The starting design is a 67-residue minibinder that lays two helices across a mostly helical face of its target, a CdiI immunity protein domain-containing protein from Burkholderiales. The structures and binding effects described here are all computed, and only experiments could confirm them.

Target sequence: MAHNNYLSGEMMYEYVSHVLANYFSINSELSEEEAIADLRKHFFVNAILKKEIYSDLRQALNDDSFSWKDALQRYDVFHFENENEARSYVVKTIWEPLFGE

Starting design: MNLTDEEIEALLEELYREFEEAVERRDNSSDGEEAAYYRQLALQALKAIDELYAEKRRQKKEAARRQ

This is the structural model for those sequences.
Amino acid sequence: MAHNNYLSGEMMYEYVSHVLANYFSINSELSEEEAIADLRKHFFVNAILKKEIYSDLRQALNDDSFSWKDALQRYDVFHFENENEARSYVVKTIWEPLFGE
Amino acid sequence: MNLTDEEIEALLEELYREFEEAVERRDNSSDGEEAAYYRQLALQALKAIDELYAEKRRQKKEAARRQ
Repeated sequence: MAHNNYLSGEMMYEYVSHVLANYFSINSELSEEEAIADLRKHFFVNAILKKEIYSDLRQALNDDSFSWKDALQRYDVFHFENENEARSYVVKTIWEPLFGE
Repeated sequence: MNLTDEEIEALLEELYREFEEAVERRDNSSDGEEAAYYRQLALQALKAIDELYAEKRRQKKEAARRQ
């Protein structure tokens, strides 16, 4: 199902928001390794959740209008000065460990 | 409120089931309004799951303080 790609900065990719807010935010009190381990456990129990997160994350990573810098800052994950650094962090820290080859 | 580990796991299992059903109904919906309704139900179940994991983390932190 396609997501609405325009937004006021809040709700464009709801499963991306879920992952950032509950696993990678400083407020989760999880390390990055613990966050990945918890998500893999949930994916094992719930294949549909895995598919929904995969779809949103893949679309957001390919959406030139989506700001990873803003999303990571909004959910208190990390502050980056530029979009390339922010997106690269997500690819290396979230995408590759969960879905990469 | 202090839920036991068993109570939290039972609630999570139920909420994951509700999430899966909502996603399935969304995908089987005949129009966009029906699909949007089930999409919101799936996200609501996911929010409840998030709250249970936050509760689990709070209880783990509290138990560590008592030791």

On the binder's first helix, Y16, F19, E20 and V23 cover a patch formed by target Y15, N46, I48, L49 and E52. E20 hydrogen-bonds to target N46, and R26 forms a salt bridge with target E52.

On the second helix, R39 reaches target H3 and E14, L43 lies against target E14 and Y15, and L46 sits among target Y15, H18 and L49. The contacts then turn more polar. D50 hydrogen-bonds to target H18 and N22, Y53 to target H42, and R57 to the backbone of target S28, while K61 pairs with target E29. All substitutions are made in the binder, each on the working design, meaning the best design so far.

The first mutant combines V23->T and A42->L, and it ranks lower than the starting design. V23 rests against target I48 and E52, while A42 only grazes target Y15. Threonine may be too polar beside the isoleucine, or leucine may crowd the tyrosine, but the mutant has no reliable bound model in which to check either idea.

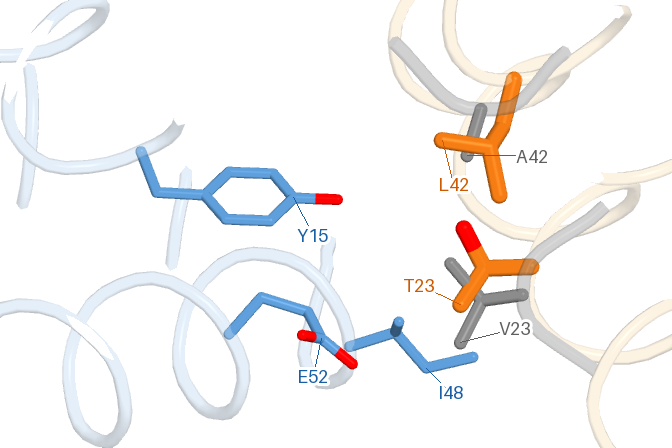
V23->T and A42->L near target Y15, I48 and E52, with old side chains in gray, new ones in orange and target residues in blue. The close-ups each come from a single predicted structure, whose polar contacts are dashed; the text follows the consensus of the predictions, so the two can differ.

With Y16->W, F19->A, L46->Q and K61->A, predicted binding is reduced. The binder's placement becomes uncertain, leaving only the old contacts as a guide. F19 and L46 both press on target Y15 and L49, so alanine and glutamine plausibly weaken the hydrophobic center of the interface. A61 also cannot keep the salt bridge to target E29.

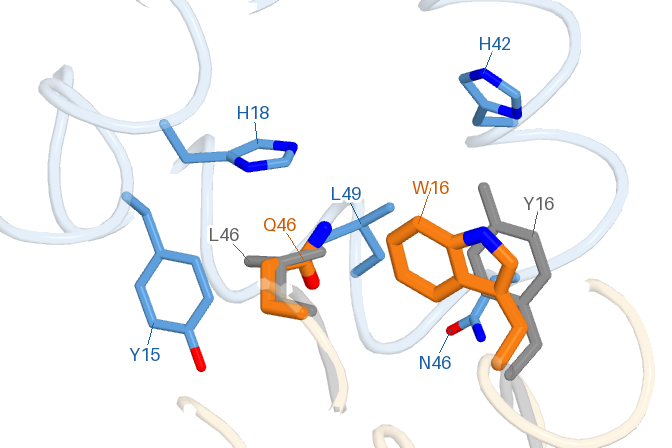
Y16->W and L46->Q laid onto the earlier pose, with target Y15, H18, H42, N46 and L49.

The combination of Y16->W, F19->Y, E20->Y and Y53->S is disfavored by the calculation, and its new contacts cannot be read with confidence. It enlarges three neighboring side chains around target N46, I48 and L49 while removing the ring that meets target H42. Crowding at one site and a gap at the other are both possible causes.

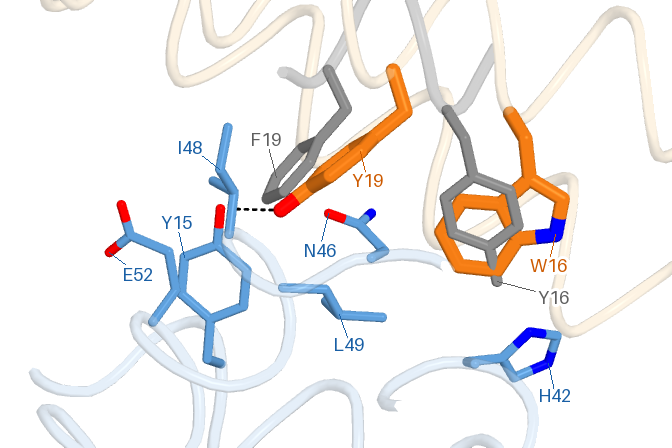
F19->Y and Y16->W beside target Y15, H42, N46, I48, L49 and E52.

On its own, R57->L is expected to hurt. The arginine lies along target S28 and L30 and hydrogen-bonds to the S28 backbone. No dependable pose emerges for leucine, which is shorter and has no side-chain donor. This loop of the target seems to call for reach and polarity as well as nonpolar contact.

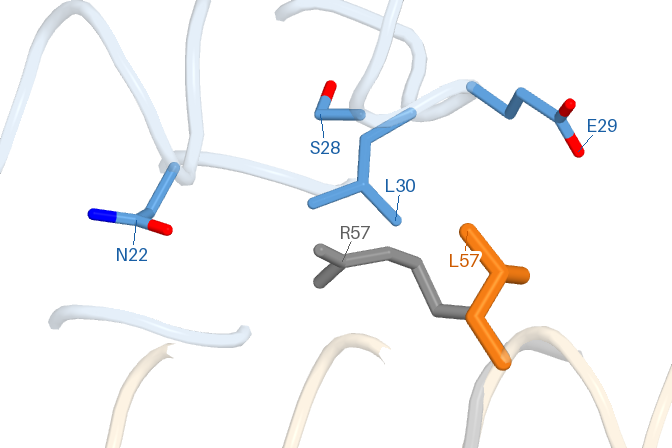
R57->L laid onto the earlier pose, with target N22, S28, E29 and L30.

Pairing L46->R with Y53->N makes the modelled interaction much weaker and leaves the binding geometry unresolved. Arginine would bring a charge into the space leucine fills among target Y15, H18 and L49, and asparagine would give up the aromatic contact with target H42. Either could be costly. The starting design remains the working design.

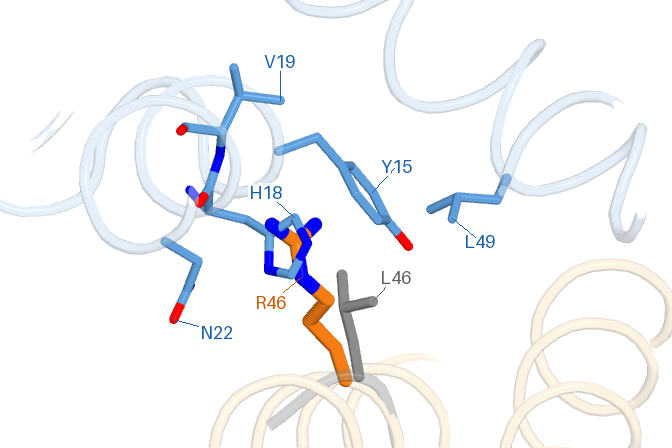
L46->R laid onto the earlier pose, among target Y15, H18, V19, N22 and L49.

The mutant carrying Y16->W and R26->K ranks far higher. Where tyrosine touches target N46 and L49, the larger tryptophan also reaches H42 and V45, and K26 preserves the salt bridge to target E52. The whole binder shifts: F19 gains target N46, R39 gains target Y15, and D27 comes close to the like-charged target E52. Meanwhile D50 leaves target N22, and Y53 loses its hydrogen bond to target H42. Broader aromatic packing is a reasonable explanation, though it cannot be separated from the lysine or the shift. Both substitutions enter the working design.

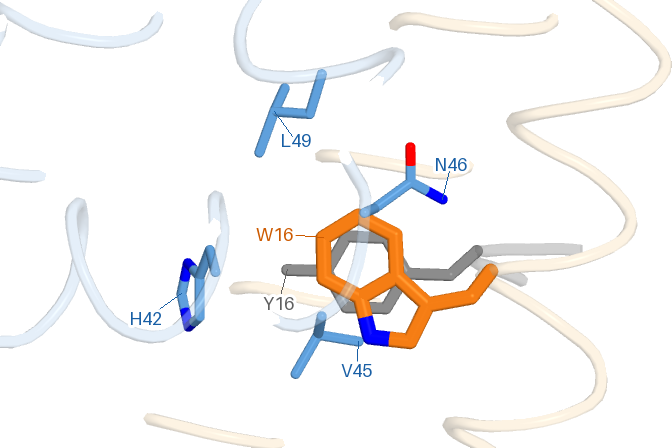
Y16->W with target H42, V45, N46 and L49.

Introducing A42->K, L46->Y, D50->Y and R57->Y greatly reduces predicted binding. In the working design, D50 now hydrogen-bonds to target H18 and Y23, and R57 forms a salt bridge with target D38. The mutant cannot be placed reliably, but it removes the charge needed for that bridge, adds a lysine near target Y15 and puts two large rings near target H18, where they may not fit together.

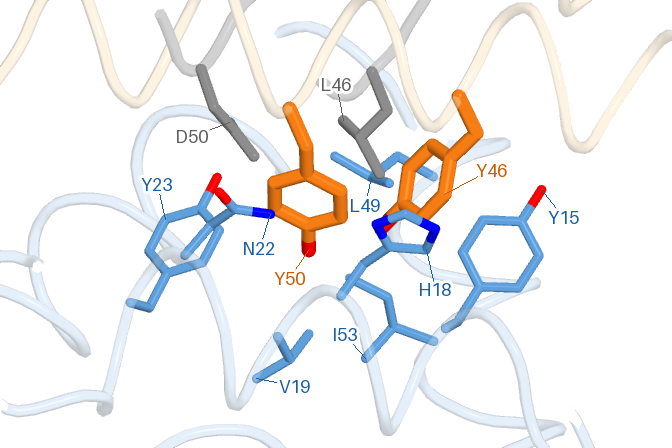
L46->Y and D50->Y among target Y15, H18, V19, N22, Y23, L49 and I53.

V23->R together with Q40->K is strongly disfavored by the calculation. The old valine contacts target I48 and E52, and the old glutamine hydrogen-bonds to target E14. Positive charges beside those glutamates look attractive on paper, yet no convincing complex results. Losing a compact hydrophobic side chain against target I48 may outweigh any electrostatic gain.

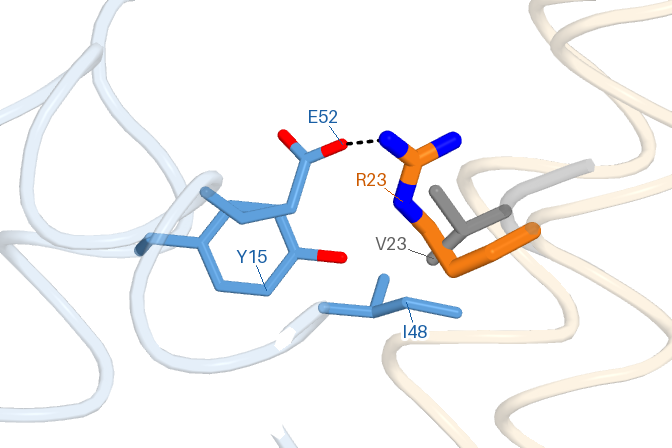
V23->R near target Y15, I48 and E52.

The single substitution Y53->L weakens the modelled interaction. Tyrosine rests against target H42, whereas leucine only brushes target H18, Y23 and H42. Elsewhere, W16 loses target V45 and D50 loses its packing against target Y23, although E24 gains target I48 and D50 recovers its hydrogen bond to target N22. The ring appears to supply a contact with the histidine that leucine cannot match.

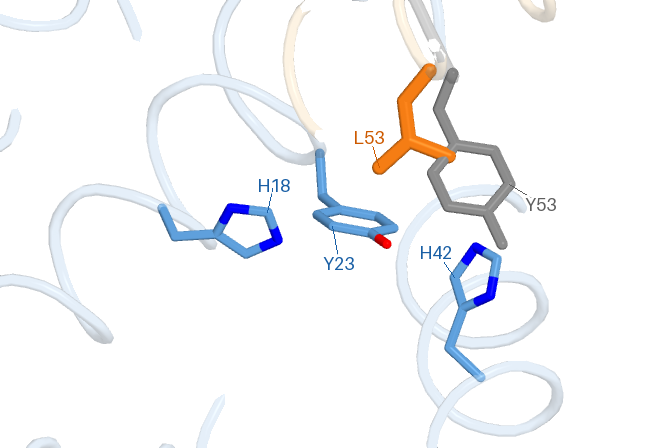
Y53->L with target H18, Y23 and H42, the old binder laid onto the new pose.

With D50->G alone, predicted binding is improved. Glycine gives up the aspartate's hydrogen bonds to target H18 and Y23 and scarcely reaches target N22, and R57 loses its salt bridge to target D38. These contacts do not explain the gain. One possibility is that stripping water from the carboxylate costs more than its hydrogen bonds return. G50 is carried forward.

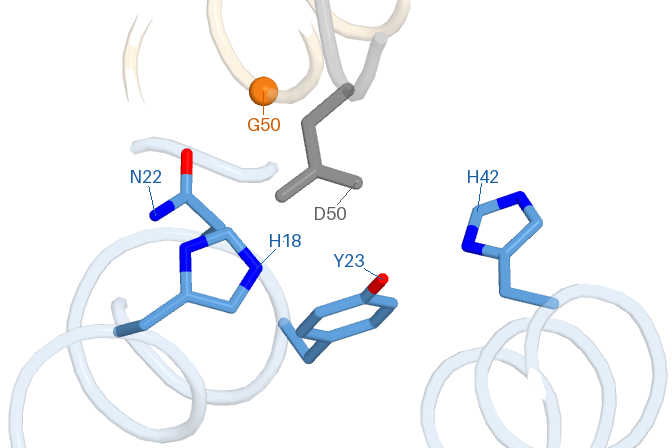
D50->G beside target H18, N22, Y23 and H42.

Taken together, W16->Y, E20->R, K56->Q and K61->R are expected to help. The restored tyrosine keeps target V45 and N46 but releases H42 and L49. R20 lies against target I48 as the glutamate does, and position 56 has no lasting target contact either way. R61 adds packing to its salt bridge with target E29, while R57 regains target D38 and hydrogen-bonds to the backbone of target N22. Better pairing with these acidic residues may offset the smaller ring, though no substitution is isolated. All four join the working design.

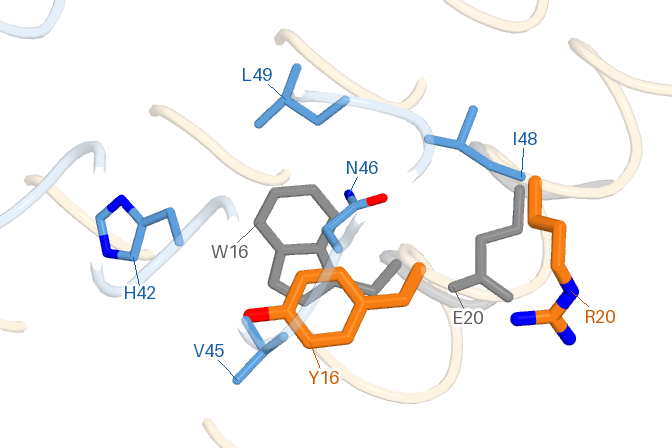
W16->Y and E20->R with target H42, V45, N46, I48 and L49.

E33->Q leaves predicted binding essentially unchanged. Neither side chain makes a stable contact with the target, which fits the small effect of removing this charge. The working design keeps E33.

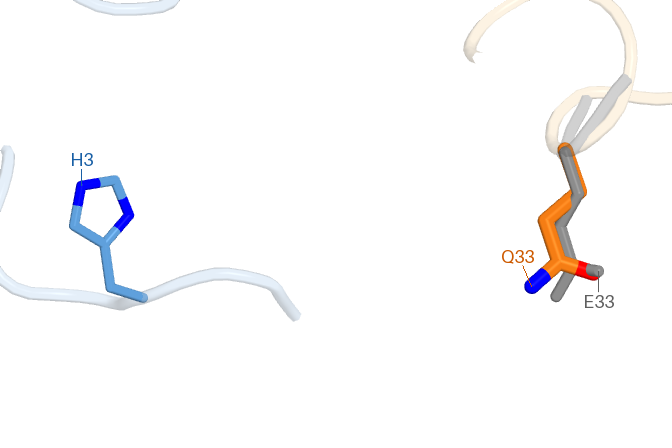
E33->Q shown with target H3.

A mutant with Y16->N and L46->Y ranks lower. Asparagine gains a hydrogen bond to target N46 but loses the contact with V45. Y46 meets the same target residues as leucine, Y15, H18 and L49, and F19 picks up target E52. The loss may come from the missing ring at binder position 16 or a poorer fit at 46, and the contacts do not settle which.

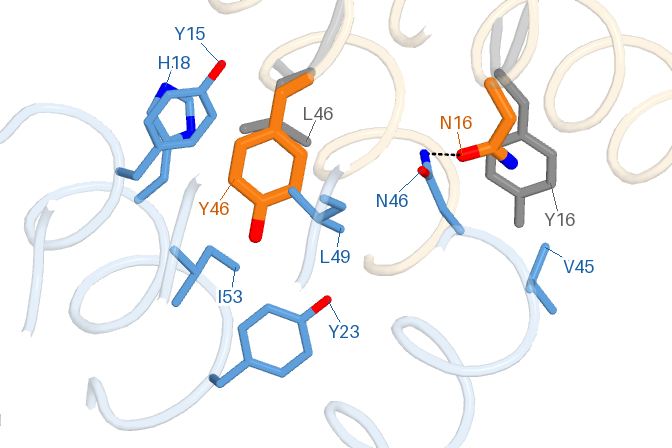
L46->Y and Y16->N among target Y15, H18, Y23, V45, N46, L49 and I53.

When K26->L is combined with Y53->R, the modelled interaction gets much weaker. By this stage K26 makes only marginal contact with target E52, while Y53 still leans on target H42. Replacing that ring with a flexible, charged side chain is a plausible cause, but the lysine's charge could also matter, and the mutant's pose is too uncertain to tell.

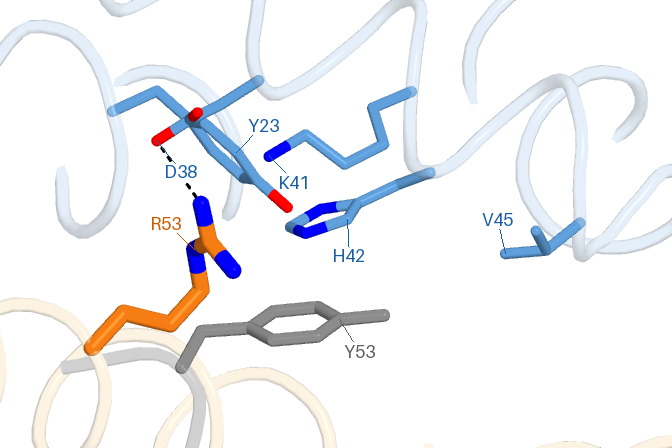
Y53->R near target Y23, D38, K41, H42 and V45.

E33->D with L46->K is expected to hurt badly, and it yields no trustworthy bound structure. Since E33 has no regular partner on the target, suspicion falls on the lysine. It would place a charge against target Y15, H18 and L49, where leucine offers a nonpolar surface.

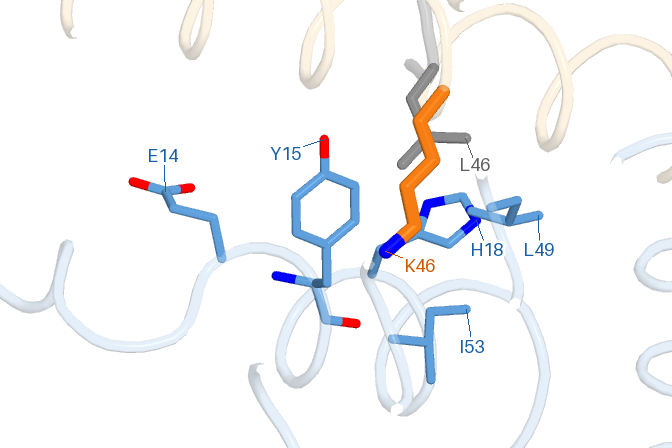
L46->K laid onto the earlier pose, with target E14, Y15, H18, L49 and I53.

The pair L46->F and G50->V ranks far lower. Phenylalanine keeps leucine's partners and extends to target I53, and valine settles against target N22 and Y23. F19 also gains target E52, and K47 gains target H18. The added contacts do not account for the drop, although two bulkier side chains a helical turn apart might strain the fit.

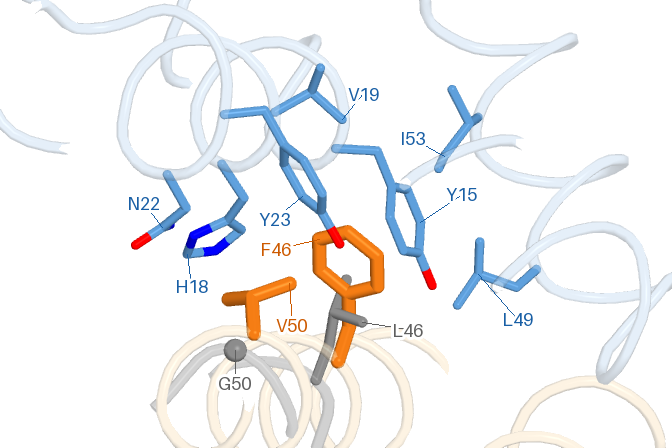
L46->F and G50->V among target Y15, H18, V19, N22, Y23, L49 and I53.

With E33->D and G50->Q, predicted binding stays about the same. D33 remains free of the target, glutamine lies against target H18 and N22, which glycine hardly touches, and R61 loses its packing on target E29. Position 50 can evidently hold a longer neutral side chain, suggesting that glycine's advantage over aspartate owes more to charge than to size. Neither substitution is kept.

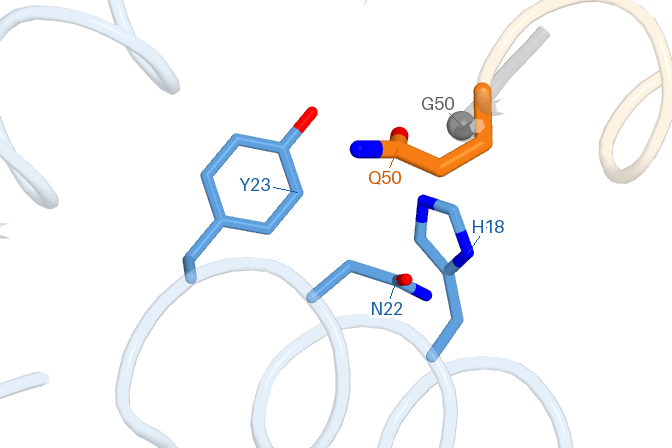
G50->Q beside target H18, N22 and Y23.

The best design overall carries E20->R, R26->K, D50->G, K56->Q and K61->R, with position 16 back at its original tyrosine. It ranks far higher than the starting design, and its interface is predicted with confidence.

Final design: MNLTDEEIEALLEELYREFREAVERKDNSSDGEEAAYYRQLALQALKAIGELYAEQRRQKREAARRQ

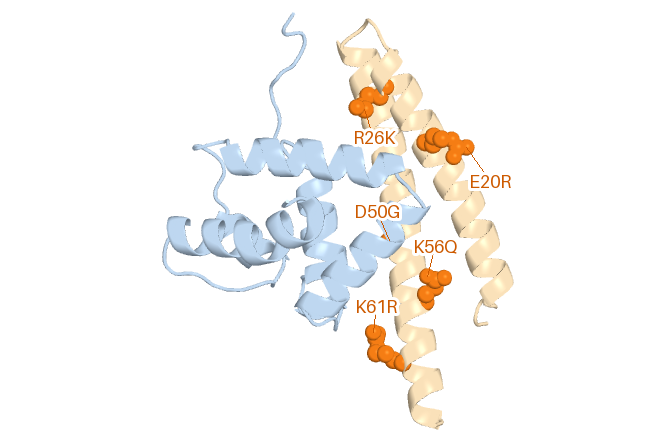
The final complex, with the target in pale blue, the binder in pale orange and side chains that differ from the start as orange spheres.

The predictions favor a binder with a hydrophobic center, in which F19, V23, L43 and L46 cover the surface around target Y15, H18, I48 and L49. Every mutant that replaces L46, whether with a polar, charged or aromatic residue, ranks lower, as do those that alter F19 or V23, although all of them carry other substitutions too. Aromatic rings flank this center. Tyrosine and tryptophan at position 16 both appear in improved designs against target V45 and N46, and tyrosine at 53 is preferred to leucine against target H42.

Toward the end of the second helix, the calculation favors long, positively charged side chains, with arginine at 57 reaching target D38 and nearby backbone, and arginine or lysine at 61 meeting target E29. Position 50 does best with glycine or glutamine, while position 33 appears to matter little. Binder D27 remains close to target E52, a possible repulsion that no mutant tests. The changes to avoid, on these predictions, are putting charge into the hydrophobic center, returning aspartate to 50, enlarging 46 and 50 together, and giving up the ring at 53 or the arginine at 57.